Biochemist: The target is an iron-only hydrogenase system regulator from Bacteroidota, possibly a single domain of it: MKEIRILGLLIIDRIKEAGQTQRLLTDNAAIIRSRLGFHEVTEATCSRTGVILLQLTGSSDQQDLLEASLRALRGVEVQRMRFEL

The starting binder is this nanobody: QVQLVESGGGLVQAGGSLRLSCAASGFTFSSELAYWYRQAPGKEREWVAAISSSGGLTEYADSVKGRFTISRDNAKNTVYLQMNSLKPEDTAVYYCYVDARGEYWGQGTQVTVSA

Predicted structure:
């Protein structure tokens, strides 16, 4: 059964915790088909937030591992979209 | 609808063991990652462990590696957390979590580790 998995990452404090997120993405680049980053610009309340969208590929186990590793990071919220083919 | 029901919490002395269970229903459990999180009073909820849908891959927070084991029985729609060598710092409410076309949390089960 094929699926398309897209992860949305909300990075609460890009300055403090960005290194771990970038390291995970670099280490898993082989299963990241597409990556899109956004800057969130808000007045006073969310000055350091960032959003990343990842379209994944690779085996189900590889995708599961990356998703679990991202959810383990402090300061990163993960949302998943899944489409079954 | 989706339900997650944790059990197995309790009071235990430091160095002791507990086994938590999370019974799942209302979705295809064998298709989903399963997680354990915990939340101590006054602290943020923190990730503890994860297990792949097949059960073949597991991952743990550094603070519990070597002491806790996550496992699953897909025939019984259940995920487990075996907790050994418990420390007072492990005292928390433990939550089962899945993302199954939506994020679902169990009600939590209290684990209290006394010195």

Where do they meet?

Structural biologist: Mainly along the target's helix from S60 to A72, with acidic D61, D64 and E67 followed by basic R71. Nearby strands supply E3, R5, R80 and R82. Numbering is sequential along each chain, with no antibody scheme. All structures and outcomes here are computed, not measured.

Biochemist: What does L to H at position 33, in CDR1, do?

Structural biologist: The design ranks far worse. Leucine rests against the target's D64 and E67, whereas histidine leaves the nanobody without a reliable placement. A rigid, polar ring may fit poorly so near the helix.

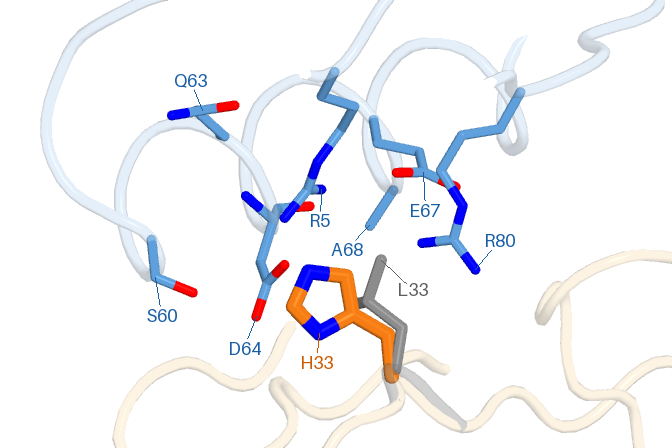
L to H at position 33, overlaid on the earlier pose near target D64 and E67, with the old side chain gray, the new orange and target residues blue. Here and below, any dashes link polar atoms that lie close in one sampled model; only those that persist from model to model count as bonds in the text.

Biochemist: And L to F at position 33?

Structural biologist: Computed binding goes down sharply, and no convincing arrangement replaces leucine's packing. Phenylalanine is hydrophobic too, so bulk or shape seems a likelier problem than polarity.

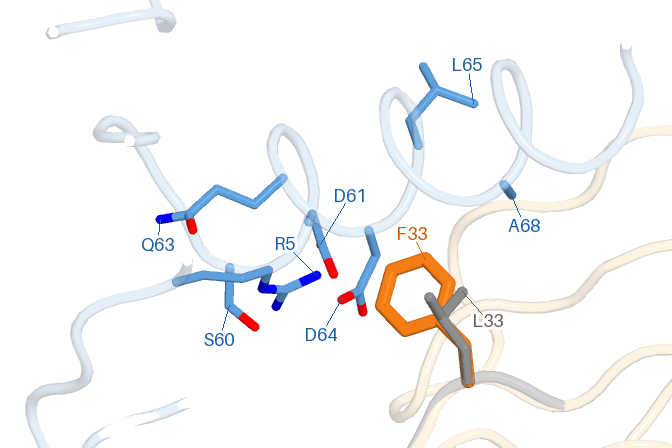
L to F at position 33, overlaid on the earlier pose near target D64 and L65.

Biochemist: What about S to R at position 54, E to R at position 59 and R to L at position 101?

Structural biologist: That comes out far behind in the prediction, with the docking uncertain. In CDR2, S54 grazes target D61 and E59 hydrogen-bonds to target S69, while CDR3's R101 forms a salt bridge with target E84. No single mutation can be blamed.

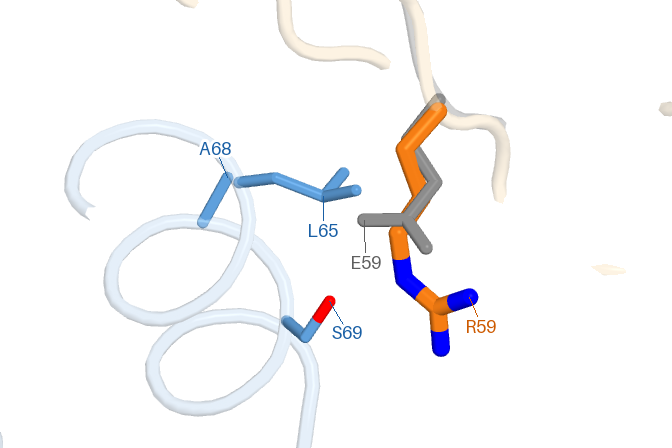
E to R at position 59, beside target L65, A68 and S69.

Biochemist: How does Y to R at position 35 fare?

Structural biologist: It ranks much lower. This CDR1 tyrosine lies against target A68 and R71 and hydrogen-bonds to the latter. Arginine gives no dependable complex, perhaps because it puts positive charge beside target R71.

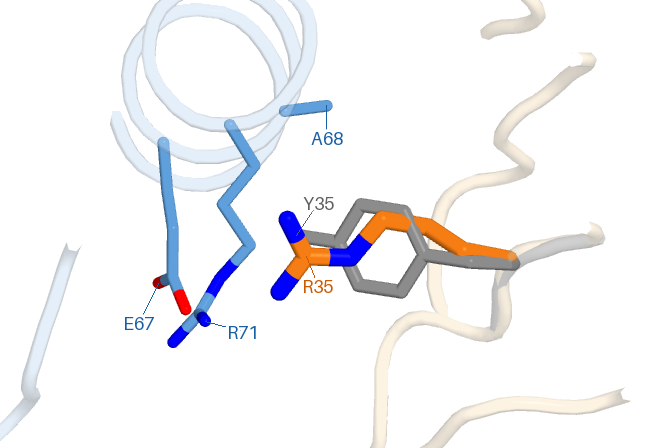
Y to R at position 35, overlaid on the earlier pose near target E67, A68 and R71.

Biochemist: Take E to L at position 59, Y to T at position 97 and E to Q at position 103.

Structural biologist: Together they are predicted to impair binding severely. E59's hydrogen bond to target S69 is at stake, along with CDR3's hold on target R71: packing and a hydrogen bond from Y97, and a salt bridge from E103. The new contacts are unclear, and the effects inseparable.

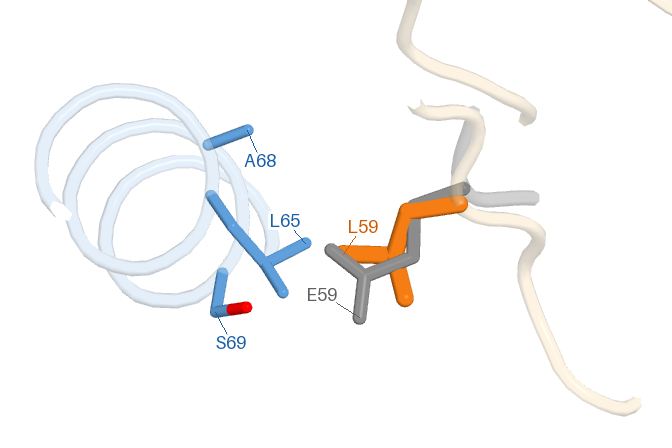
E to L at position 59, beside target L65, A68 and S69.

Biochemist: And E to Y at position 103 alone?

Structural biologist: It ranks far worse, so the starting design remains the running best. No clear binding mode emerges. Tyrosine cannot replace glutamate's salt bridge to target R71, which may matter in this background.

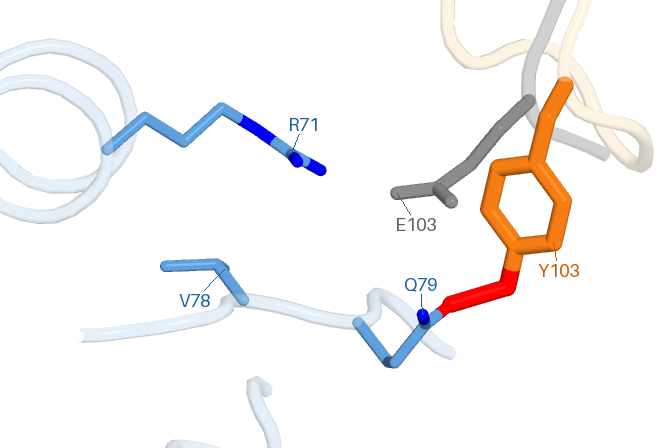
E to Y at position 103, near target R71, V78 and Q79.

Biochemist: What happens with S to Y at position 31?

Structural biologist: Computed binding goes up, and this becomes the running best. The CDR1 serine only brushes target R82, while tyrosine lies against target M1. Its longer reach probably adds packing at the site's edge.

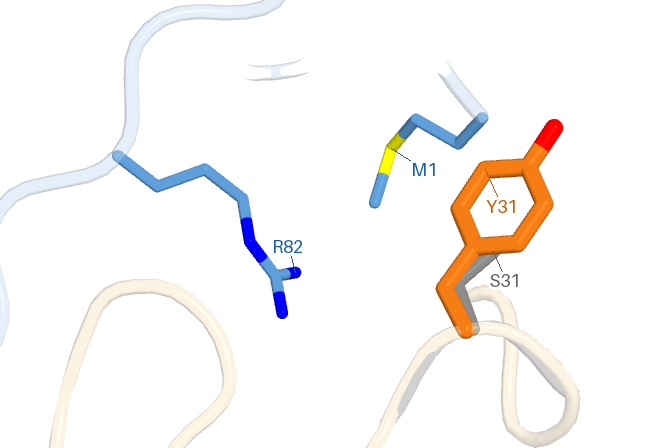
S to Y at position 31, with target M1 and R82.

Biochemist: With Y31 kept, what about S to T at position 52, D to N at position 99 and E to D at position 103?

Structural biologist: The design ranks lower. In CDR2, T52 still touches target D64 but loses serine's hydrogen bond to target D61. In CDR3, N99 contacts target R71 and keeps a backbone hydrogen bond to target R80, but loses aspartate's salt bridges to both. The shorter D103 hydrogen-bonds to target Q79 instead of pairing with R71, and binder R101 loses its bridge to target E84. Lost charge pairing plausibly outweighs relieving D99's repulsion with target E67.

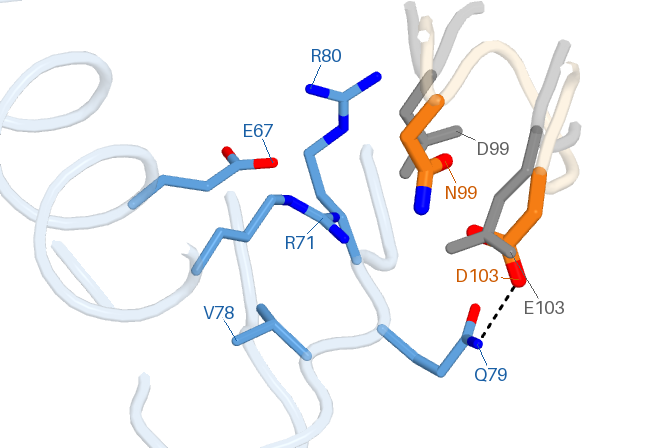
D to N at position 99 and E to D at position 103, near target E67, R71, Q79 and R80.

Biochemist: And S to R at position 53?

Structural biologist: It falls far behind in the prediction. This CDR2 serine hydrogen-bonds to target D64 through backbone and side chain, while arginine yields no trustworthy placement. The long side chain may be hard to accommodate in this particular design.

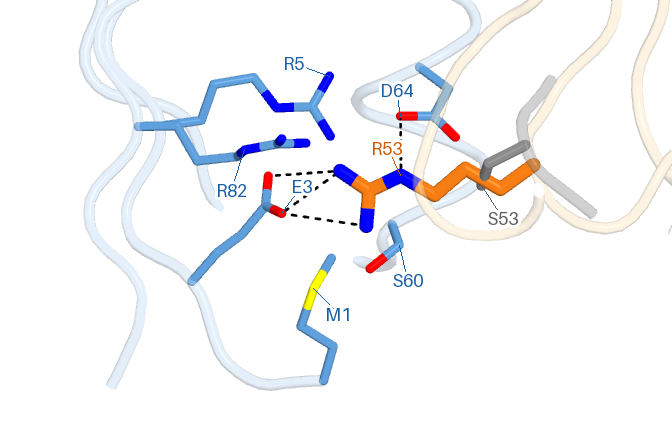
S to R at position 53, among target E3, R5, D64 and R82.

Biochemist: Suppose we combine Y to R at position 31, S to R at position 54 and D to N at position 99.

Structural biologist: Computed binding drops steeply, and the complex is poorly defined. The mutations replace the ring on target M1, a serine now hydrogen-bonded to target D61, and the charge paired with target R71 and R80. Any of these could contribute.

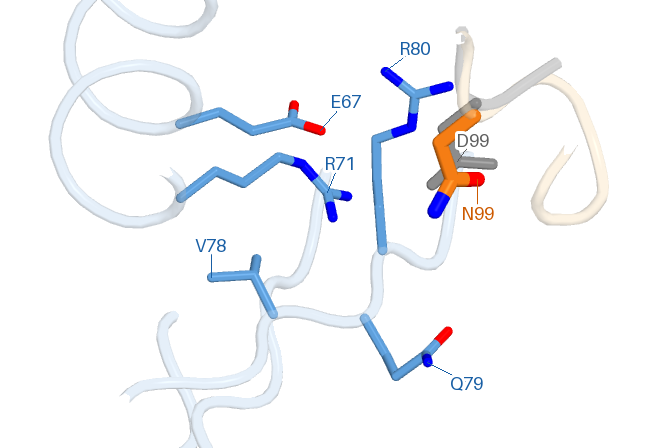
D to N at position 99, near target E67, R71 and R80.

Biochemist: What does A to G at position 100 do?

Structural biologist: That ranks much worse, with no settled docking. Alanine only skims target R80, so the contacts don't explain it. Glycine might make CDR3 too flexible.

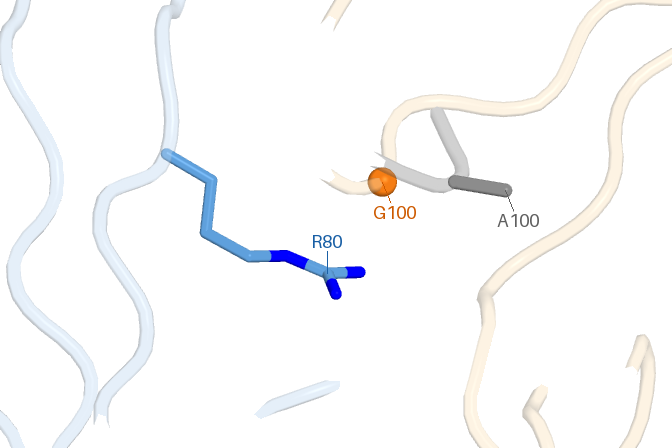
A to G at position 100, beside target R80.

Biochemist: And Y to S at position 97?

Structural biologist: It is predicted to impair binding greatly. Tyrosine leans on target R71 and hydrogen-bonds to it, while the serine design cannot be placed reliably. Serine keeps a hydroxyl but probably lacks the necessary reach and surface.

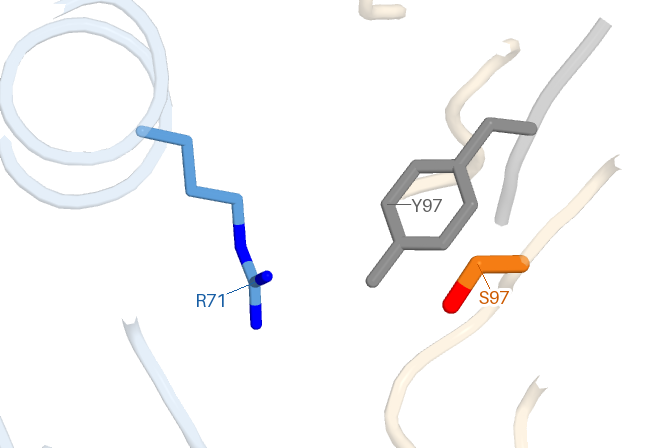
Y to S at position 97, beside target R71.

Biochemist: How about L to A at position 33?

Structural biologist: It comes out ahead in the prediction, so A33 joins Y31 in the running best. Alanine keeps leucine's contact with target D64 but not E67. Binder S52 gains packing against target D61, and binder S54 a backbone hydrogen bond to it, though binder Y35 loses its hydrogen bond to target R71. Given how both rings fare here, a small residue may let CDR2 settle closer to the helix.

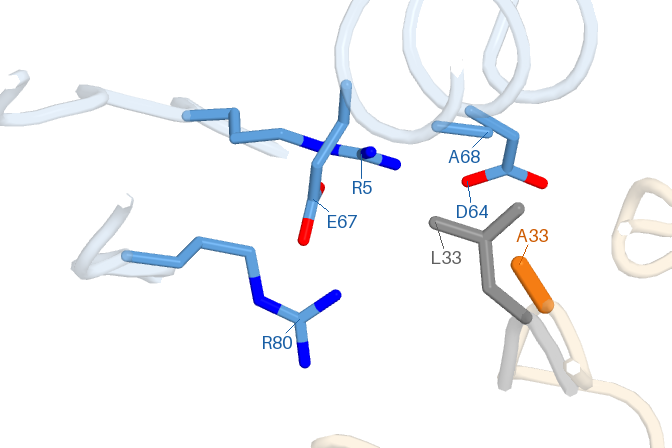
L to A at position 33, near target D64, E67 and A68.

Biochemist: What about S to R at position 53, L to R at position 57 and Y to W at position 97?

Structural biologist: This design ranks higher, and all three carry forward. Binder R53 keeps the backbone hydrogen bond to target D64, touches S60 and forms salt bridges with E3 and D64, despite the target's nearby R5 and R82. In CDR2, R57 retains leucine's packing on target D61 and L65 and adds Q62. W97 rests against target R71 in place of tyrosine's hydrogen bond, and binder E103 loses its salt bridge there.

Since R53 alone ranks far worse in the earlier background, its fit apparently depends on context, perhaps A33 or the accompanying mutations. None of the three can take sole credit.

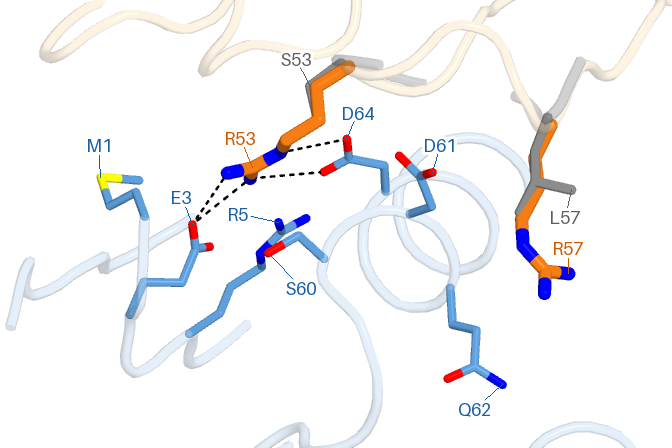
S to R at position 53 and L to R at position 57, with target E3, S60, D61, Q62 and D64.

Biochemist: And Y to T at position 31?

Structural biologist: Computed binding goes down. Threonine preserves the backbone hydrogen bond that Y31 now makes to target R82 but loses contact with target M1, suggesting again that the ring's packing helps.

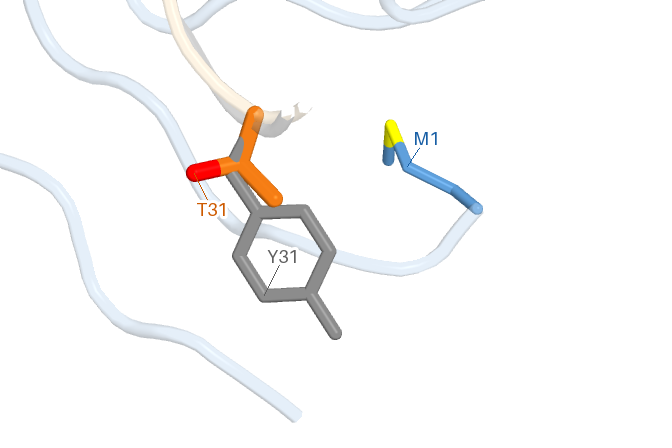
Y to T at position 31, beside target M1.

Biochemist: Consider Y to L at position 31, S to I at position 52 and R to L at position 101.

Structural biologist: The design ranks far lower and has no credible docking. Binder R101 has no consistent partner by now, but Y31 covers target M1, and S52 nestles against target D61 and D64, hydrogen-bonding to D61. Isoleucine could crowd that spot, though its effect isn't isolated.

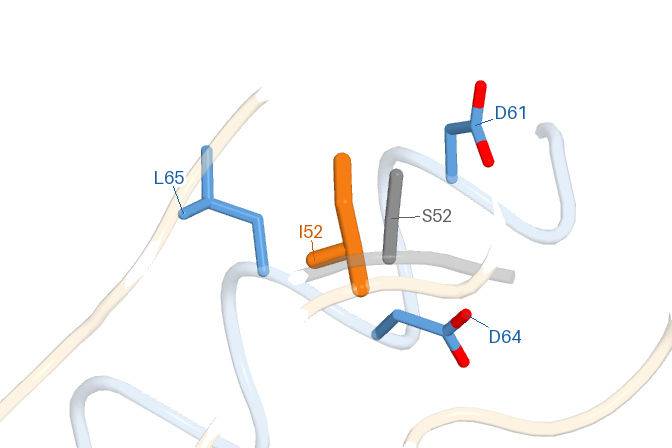
S to I at position 52, near target D61, D64 and L65.

Biochemist: What does Y to F at position 35 do?

Structural biologist: It comes out far behind in the prediction. Both rings lie against target A68 and R71, and tyrosine's hydrogen bond is already absent from the running best. The hydroxyl seems to matter, but the contacts don't show why.

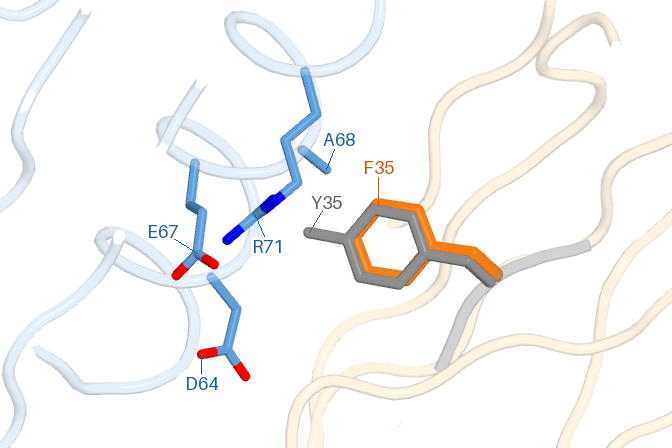
Y to F at position 35, near target A68 and R71.

Biochemist: Which design is best overall?

Structural biologist: The one with Y31, A33, R53, R57 and W97. It ranks far better than the start, with a confidently predicted interface: QVQLVESGGGLVQAGGSLRLSCAASGFTFSYEAAYWYRQAPGKEREWVAAISRSGGRTEYADSVKGRFTISRDNAKNTVYLQMNSLKPEDTAVYYCWVDARGEYWGQGTQVTVSA

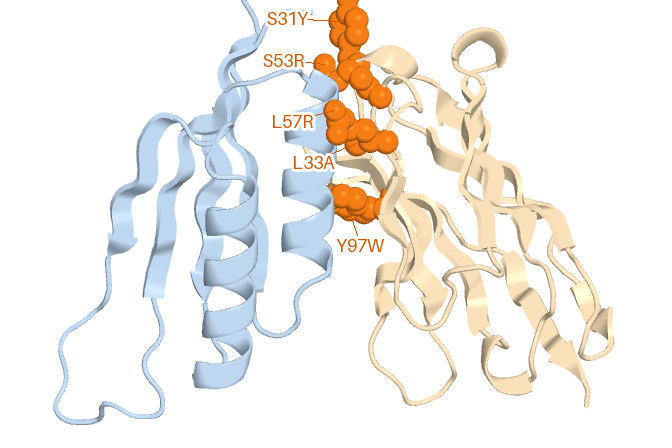
The final complex, with the target pale blue, the binder pale orange and side chains that differ from the start as orange spheres.

Biochemist: So what does this target want from a binder?

Structural biologist: The predictions favor matching each charged patch. Acidic binder residues face the target's arginines, E32 pairing with R80 and R82, and D99 with R71 and R80. The target's acidic D61 and D64 are met by small hydrogen-bonding serines at binder positions 52 and 54 and arginines at 53 and 57, the arginines being supported only in combination with A33 and W97.

For packing, they favor tyrosine at 31 against target M1, tyrosine specifically at 35 against target A68 and R71, and a large aromatic at 97 on target R71, while framework W47 covers target A72. Position 33 does best small. They disfavor rings at 33, arginine or phenylalanine at 35, serine at 97, glycine at 100, and stripping acidic residues from CDR3, although the best design manages without E103's salt bridge.